Mutating a minibinder against mitochondrial GTPase 1

The target is mitochondrial GTPase 1 from a nematode of the order Rhabditida, and the sequence shown may cover only one domain.

Target sequence: MAKMEGRLRSVDLVVEVHDARIPFTGRNPVFRDKLFSVRPHILVLNKRDLIDQEKYRPLVEEKLRDEGIDHVLWTDCKKKKKKALDDLKHMMIDCLRSDYRFNRTVKTEYQVMVVGIPNSGKSSLINGLRSVNMDKKKNAVVEGARPGVTVRMQNRVRILDRPLIYILDTPGVLNPYVRSVEENMKLGLCENVLETTLNMEHVADYLLYWMNKQEDYSYLKALELDGPPTDDIKELLTRICQKRNMILVMNIPGKGHFNRWNYKNANEIFLSTFRKKLIDDCFLDKDKL

The starting binder is a helical miniprotein of 63 residues: SHEDRRFRIFRGVPIDQFRRFRAAVGGDKEKTRAHLRFLRPIYVAEDPRHDAVVDELFAIADQ

Predicted structure:
């Protein structure tokens, strides 16, 4: 359909929203050549609170500069949404006025397209930008909702008056471009894909592999487990179940009652140690630096 | 041991994704084979041992 293509021609700036734990994984290279290289581009790395920023921001920004990405904004849209919105607006103005690569003349109005991967905080950012000129209550969105949910059907929404800036009312969904098993596992860890598309047992197994490969055994402390590290995910989940007495009672007709470890719940507990940053290091793209 | 564990995960995920895709297209052989042809170079670039895994999946797709 040519509708998106027509909107791209009118776009003065693209804002890409991604996850700070995986600044390179899942980014769509197809749009890079057609969109980001022809328009000014801001990369928003959200959930910055989940990484060691002193350690990783300089390394990530250096690599992004080598790739031609000069405008990177690190945000925490959950806890510091107002600051994130203010910083983004300031950077939009700077990009629209000063990016000589596109030889643009000064315009009376500018159009901005916001794109990003699912569950990156894109909707929260858009709703926040939208509410600048509207009643705050009208923009309440269920947090943790499915990616791509928007409350408006308008063609564009004004977000700033000086200069006059609009955002397109239909955010571009950049489905993660999954080129490998490992990238798929990283996206699953960060919840950037629907859980129905991945086997969470594989994701947990990958987390254990990743942490042990990094010689990061902090999952033991986060899970309150005694004893040595393990390379066996089933052993780890059993130790979680034992520690917390997590038993699933099964009643099989004709066979009676059987006790089983609740491995599903133990798997969720282990994954939550990453997702809630209870382990020491949640940055997953060390191998891409 | 890390490499053995990595391969177990990296083998299990393609098999699971193949089953999900095949179910989603109602077992359509042509669509399933096209999907595997698209993914083979990607999987093999990640781990050469995936070539044999993809061969096995092609055989299943022809059932």
């Amino acid at each position: 359909m040519a509708k998106m293509e027509g909107r791209l021609r009118s776009v003065d700036l693209v804002v890409e929203v991604h996850d700070a734990r995986i600044p390179f994984t899942g980014r769509n290279p197809v749009f890079r050549d057609k969109l980001f290289s022809v328009r000014p581009h801001i990369l928003v790395l959200n959930k910055r609170d989940l990484i060691d920023q002193e350690k990783y921001r300089p390394l990530v920004e250096e690599k992004l500069r080598d790739e031609g990405i000069d405008h990177v904004l690190w945000t925490d849209c959950k806890k510091k949404k107002k600051k994130a919105l203010d910083d983004l607006k300031h950077m939009m103005i700077d990009c629209l006025r000063s990016d000589y690569r596109f030889n643009r003349t000064v315009k009376t109005e500018y159009q901005v397209m916001v794109v990003g991967i699912p569950n990156s905080g894109k909707s929260s950012l858009i709703n926040g930008l939208r509410s600048v000129n509207m009643d705050k209550k009208k923009n309440a969105v269920v947090e943790g909702a499915r990616p791509g949910v928007t409350v408006r059907m308008q063609n564009r929404v004004r977000i700033l008056d000086r200069p006059l800036i609009y955002i397109l009312d239909t955010p571009g969904v950049l489905n993660p471009y999954v080129r490998s098993v490992e990238e798929n596992m990283k996206l699953g860890l960060c919840e950037n894909v629907l859980e129905t598309t991945l086997n969470m047992e594989h994701v947990a197994d990958y987390l254990l592999y990743w942490m042990n490969k990094q010689e990061d055994y902090s999952y033991l402390k986060a899970l309150e487990l005694d004893g040595p590290p393990t390379d066996d995910i089933k052993e780890l989940l059993t130790r979680i179940c034992q520690k917390r007495n997590m038993i699933l009672v099964m009643n099989i007709p004709g066979k009676g009652h059987f006790n089983r470890w609740n491995y599903k719940n133990a798997n969720e507990i282990f994954l939550s140690t990453f997702r809630k940053k209870l382990i020491d290091d949640c940055f997953l793209d060390k191998d891409k630096l | 041991s890390h490499e053995d564990r990595r391969f177990r995960i990296f083998r299990g995920v393609p098999i699971d994704q193949f089953r999900r895709f095949r179910a989603a297209v109602g077992g359509d052989k042509e669509k399933t084979r096209a999907h595997l042809r698209f993914l083979r170079p990607i999987y093999v670039a990640e781990d050469p041992r995936h070539d044999a895994v993809v061969d096995e999946l092609f055989a299943i797709a022809d059932q």

The site on the target includes a stretch from V178 to M185, a loop around T197, a helix bearing H202, D205, Y206, Y209, N212 and K213, and a loop residue, D231. The binder lays its first helix across this surface, while its second helix meets the target near V181. Below, residues numbered up to 63 belong to the binder and all higher numbers to the target.

All structures here are computed, so every effect on binding is a prediction, not a measurement. Each design is made from the best one so far, called the baseline, and compared with it.

The first design carries I42L in the second helix, where the isoleucine only grazes target R179 and S180. In complex with the target, this variant is predicted to be affinity-neutral. The leucine rests against V178, while at the far end of the interface R5 and H2 shift some of their contacts. Exchanging these two equally large hydrophobic side chains seems to bring no net gain, and the baseline stays.

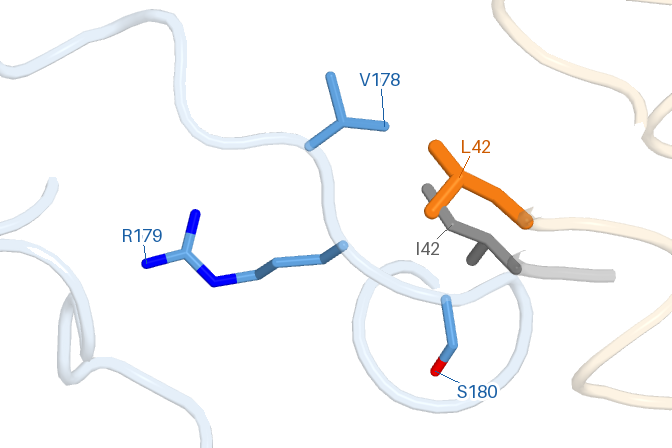
I42L beside target V178, R179 and S180, with the old side chain gray, the new one orange and target residues blue. In every panel, a dashed line is a polar contact in that particular model; a bond that most other predictions lack is treated as absent in the text.

Next comes A24K, at a position in the first helix with no lasting target contact. The variant is classed as affinity-preserving in the prediction. The lysine finds no partner either, which probably explains why the added charge matters so little. The mutation is not kept.

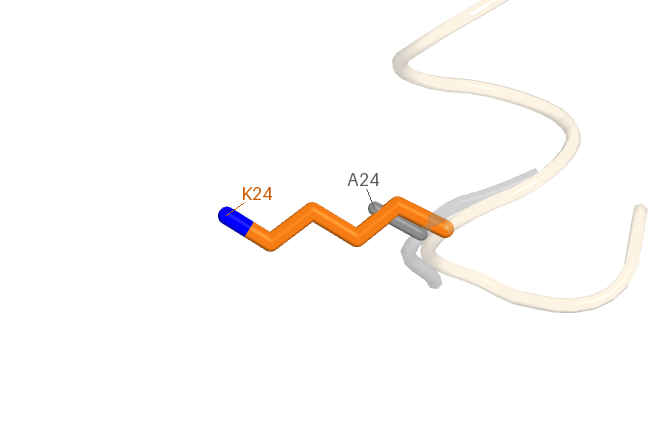
A24K, with no target residue near enough to be drawn.

I42V returns to the isoleucine that skims R179 and S180. Against the target, this variant is predicted to perform better than the baseline. Valine packs against both V178 and S180, and no other contact changes. It keeps isoleucine's branching near the backbone but is one carbon smaller, which may let it settle more snugly against the loop. I42V enters the baseline.

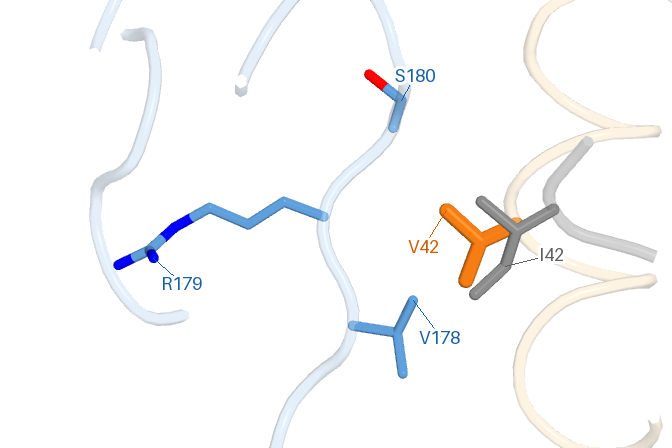
I42V with target V178, R179 and S180.

The following design pairs R6K with I60L. R6, in the first helix, lies against target Y209, while I60, in the third, has no steady contact with the target. Together the mutations make a predicted affinity-enhancing change. K6 stays on Y209 and adds a salt bridge to E182, nearby F10 reaches M185, and L60 remains out of contact. The new charge pair is a plausible cause, but neither mutation is tested alone, so the credit cannot be divided. Both are carried forward.

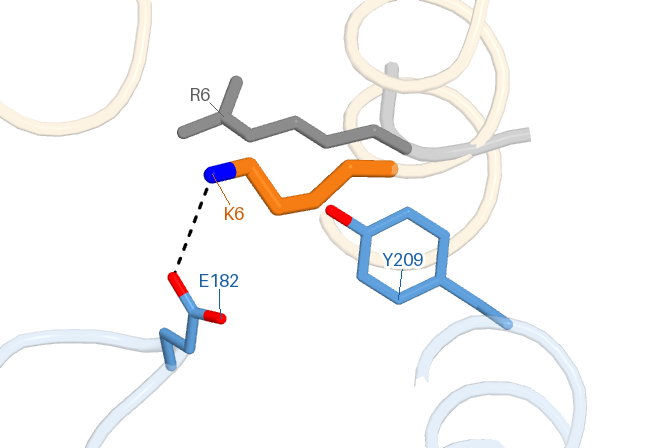
R6K with target E182 and Y209.

V13Q alters a valine in the middle of the first helix that packs against target V181. The variant is predicted to be strongly affinity-lowering. No reliable bound arrangement emerges, so there are no new contacts to read. Glutamine is longer and polar, and it probably cannot satisfy its amide on a hydrophobic patch that suits a compact valine. The baseline keeps V13.

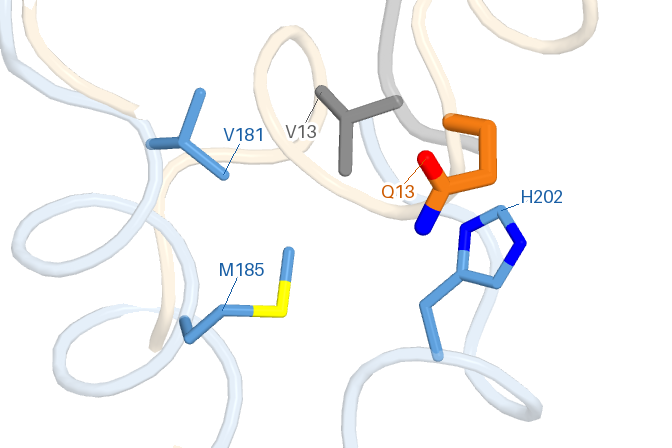
V13Q overlaid on the baseline pose, with target V181, M185 and H202.

L39K replaces a leucine in the second helix that touches target V178. This variant is expected to perform far worse than the baseline, and its position on the target becomes uncertain. A charged amine is a poor partner for valine, and the leucine may also help hold the binder's own helices together. L39 is retained.

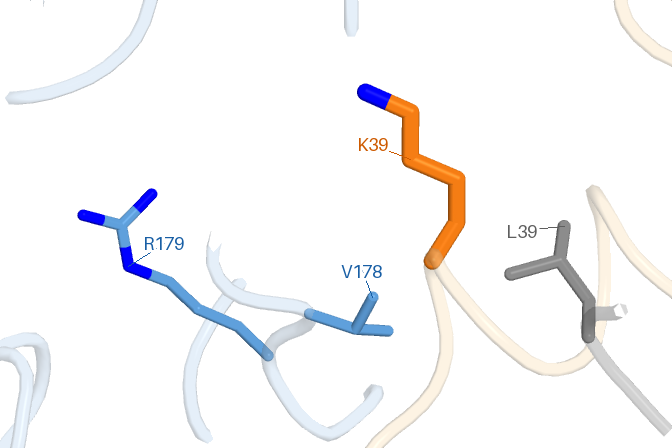
L39K overlaid on the baseline pose, with target V178 and R179.

V42L puts leucine back at position 42, where valine now sits against target V178. For the complex, this is predicted to be a large affinity-reducing change, with no convincing placement of the binder. That is surprising, because leucine matched isoleucine in the starting design. Extra bulk may fit less well once R6K and I60L are present, but the contacts do not explain the size of the drop. Valine stays, and the lesson is that a mutation's effect can depend on its background.

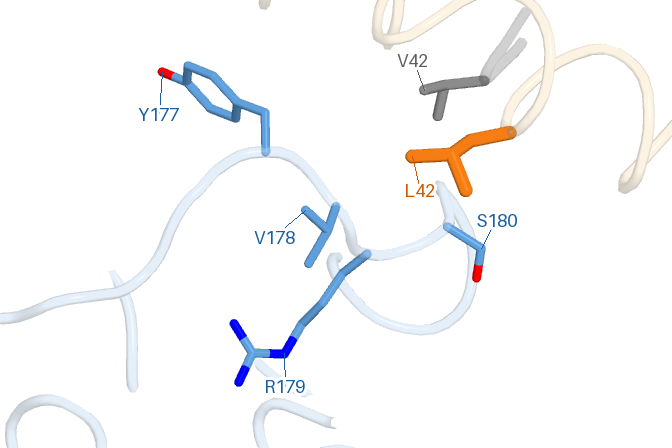
V42L with target Y177, V178, R179 and S180.

E46A shortens a glutamate in the second helix. E46 packs against target S180 and V181 and accepts a hydrogen bond from the V181 backbone, though it also lies near the like charge of E182. The variant comes out as affinity-lowering in the prediction. Alanine still touches V181 but loses both the hydrogen bond and the contact with S180. These apparently outweigh any relief from charge repulsion, so E46 remains.

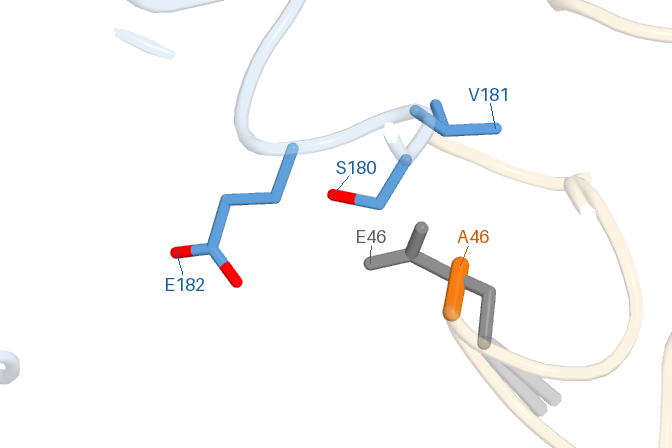
E46A with target S180, V181 and E182.

R20L changes an arginine in the first helix that donates a hydrogen bond to the backbone of target T196 and leans on T197. Against the target, the variant is predicted to do worse than the baseline. Leucine preserves the T197 contact but has no side-chain donor for T196. A few packing contacts appear elsewhere, yet they seem not to make up for that polar anchor. The mutation is dropped.

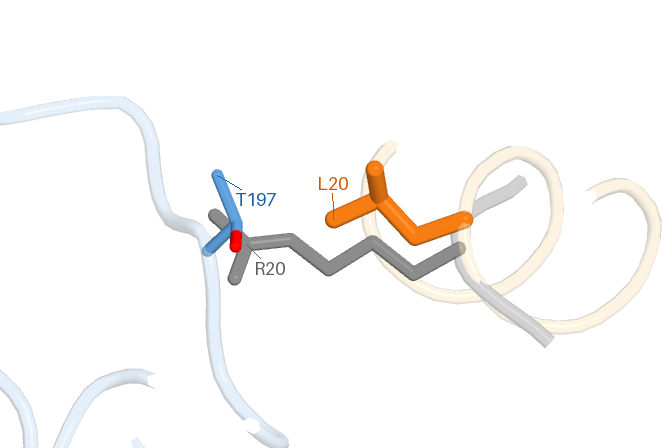
R20L beside target T197, with the baseline binder overlaid on the new pose.

E46K reverses the charge of the glutamate that engages target S180 and the V181 backbone, close to E182. The modeled result is a large affinity-reducing change, and no dependable complex is obtained. Lysine might look like a natural partner for E182, but it cannot accept a hydrogen bond from a backbone NH. It probably also brings a positive charge to a spot that favors a negative one. The baseline is unchanged.

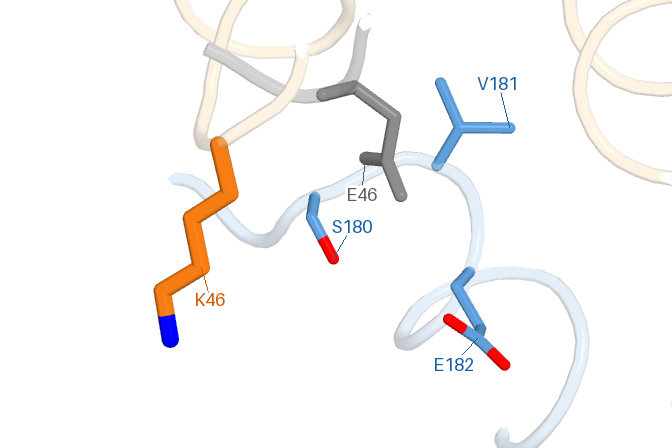
E46K with target S180, V181 and E182.

P14I replaces a proline within the first helix. It touched target V181 in the starting design but has no steady contact in the baseline. The variant is predicted to be strongly affinity-enhancing. Isoleucine packs against V181, and other contacts along the helix rearrange, with R5 gaining some and I9 and F10 each losing one. Two effects may combine here: the new side chain covers hydrophobic surface, and removing proline restores a backbone NH that can steady the helix. P14I joins the baseline.

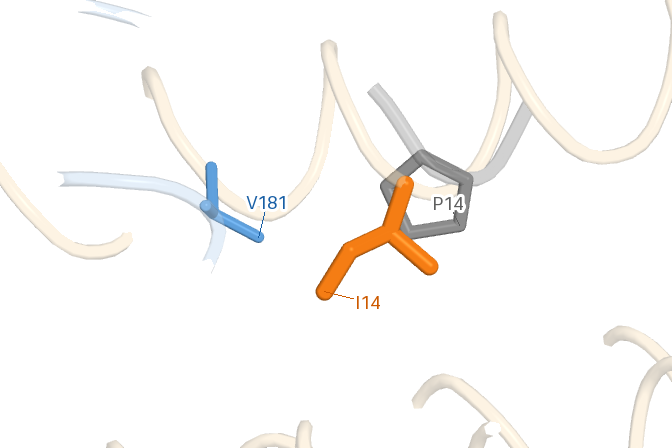
P14I with target V181.

H2N sits at the start of the first helix, where histidine rests on target N212 and K213. This variant is expected to perform on par with the baseline. Asparagine only brushes Y209 and K213, suggesting that packing at this edge of the site contributes little. H2 is left in place.

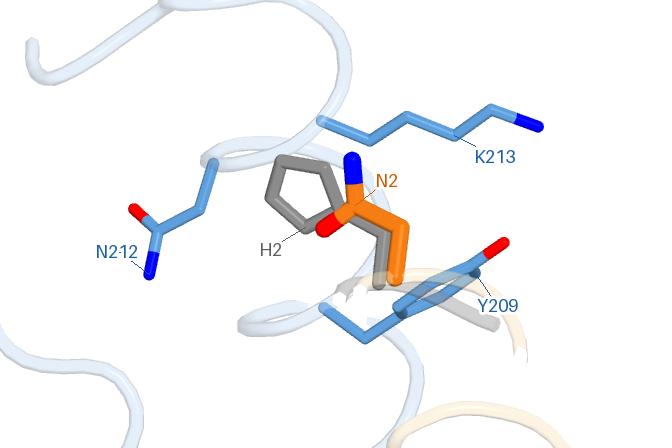
H2N with target Y209, N212 and K213.

Another design combines I9K and F10Y in the first helix. I9 packs against target D205 and Y209, and F10 against V181, E182 and Y206. In complex with the target, the pair is predicted to reduce affinity sharply. Both residues keep their neighbors, and K9 adds a salt bridge to D205 while Y10 adds a hydrogen bond to E182. However, R5 loses its bonds to D205 and its packing on Y209. Lysine may compete with R5, and burying polar groups may cost more than the new bonds return. Either mutation could be responsible, and neither is kept.

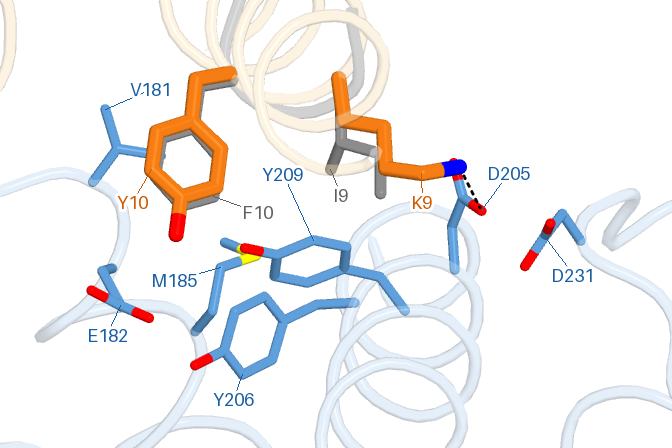
I9K and F10Y with target residues including V181, E182, D205, Y206 and Y209.

R5L is then tried with F38Y. R5 forms salt bridges and backbone hydrogen bonds with target D205 and D231 and packs on Y209, while F38, in the second helix, touches V178. The double variant is predicted to be affinity-preserving. L5 gives up all those polar bonds but packs against Y209 and D231. Y38 stays on V178, and L39 regains contact there. Exposed salt bridges may be worth less than they appear, although one mutation could be masking the other. The baseline stands.

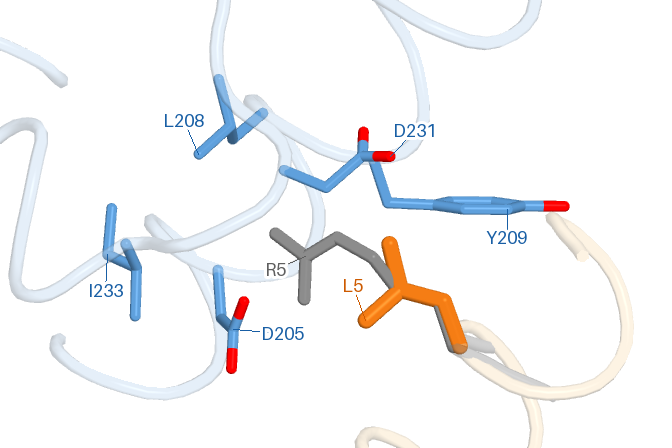
R5L with target D205, L208, Y209, D231 and I233.

F38Y also appears alongside E46M. F38 lies on target V178, and in this baseline E46 hydrogen bonds to S180 and to the backbone of V181 and E182. Against the target, this variant is predicted to perform worse than the baseline. Y38 keeps its contact, and methionine packs on S180 and V181 but makes none of the hydrogen bonds. Their loss is the likelier cause, in line with E46A and E46K, though the pairing leaves this unproven. Neither mutation is adopted.

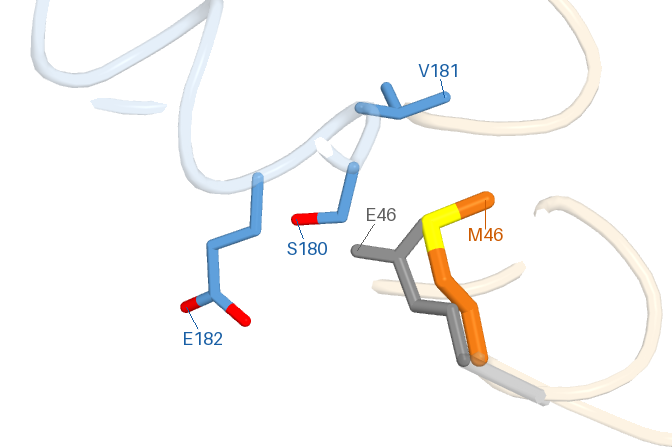
E46M with target S180, V181 and E182.

The best design overall carries R6K, P14I, I42V and I60L. It has a confidently modeled interface and is predicted to bind far better than the starting design.

Final sequence: SHEDRKFRIFRGVIIDQFRRFRAAVGGDKEKTRAHLRFLRPVYVAEDPRHDAVVDELFALADQ

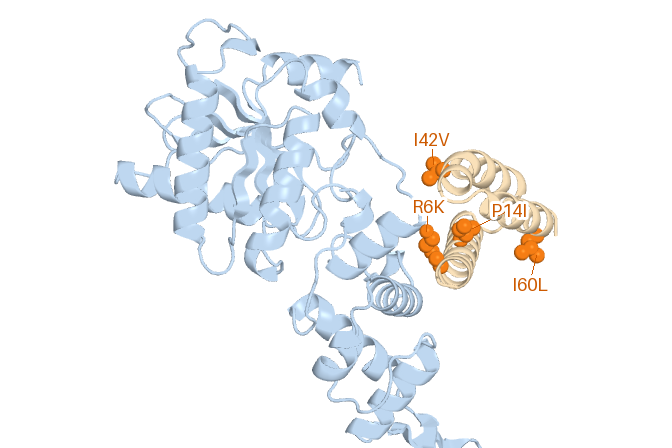
The final complex, with the target pale blue, the binder pale orange and the mutated side chains shown as orange spheres.

For this target, the predictions favor a hydrophobic center around V181, supplied by binder F10, V13, I14 and Y43, with I9 extending it toward target Y209. Target V178 is best met by nonpolar side chains, with leucine retained at binder position 39 and a compact valine at 42. Around this center, they favor polar groups that bond to the target's backbone: glutamate at 46 for V181 and E182, and arginine at 20 for T196. Binder positions 2 and 24 look tolerant, as may 5 and 38, which change only in pairs. K6 and L60 help as a pair, although the K6 salt bridge is absent from the final model.

The predictions argue against proline at 14, glutamine at 13, lysine at 39, leucine at 42 in the later background, and making 9 and 10 more polar together. They also disfavor giving up the backbone hydrogen bonds at 20 and 46, even to remove an apparent charge clash.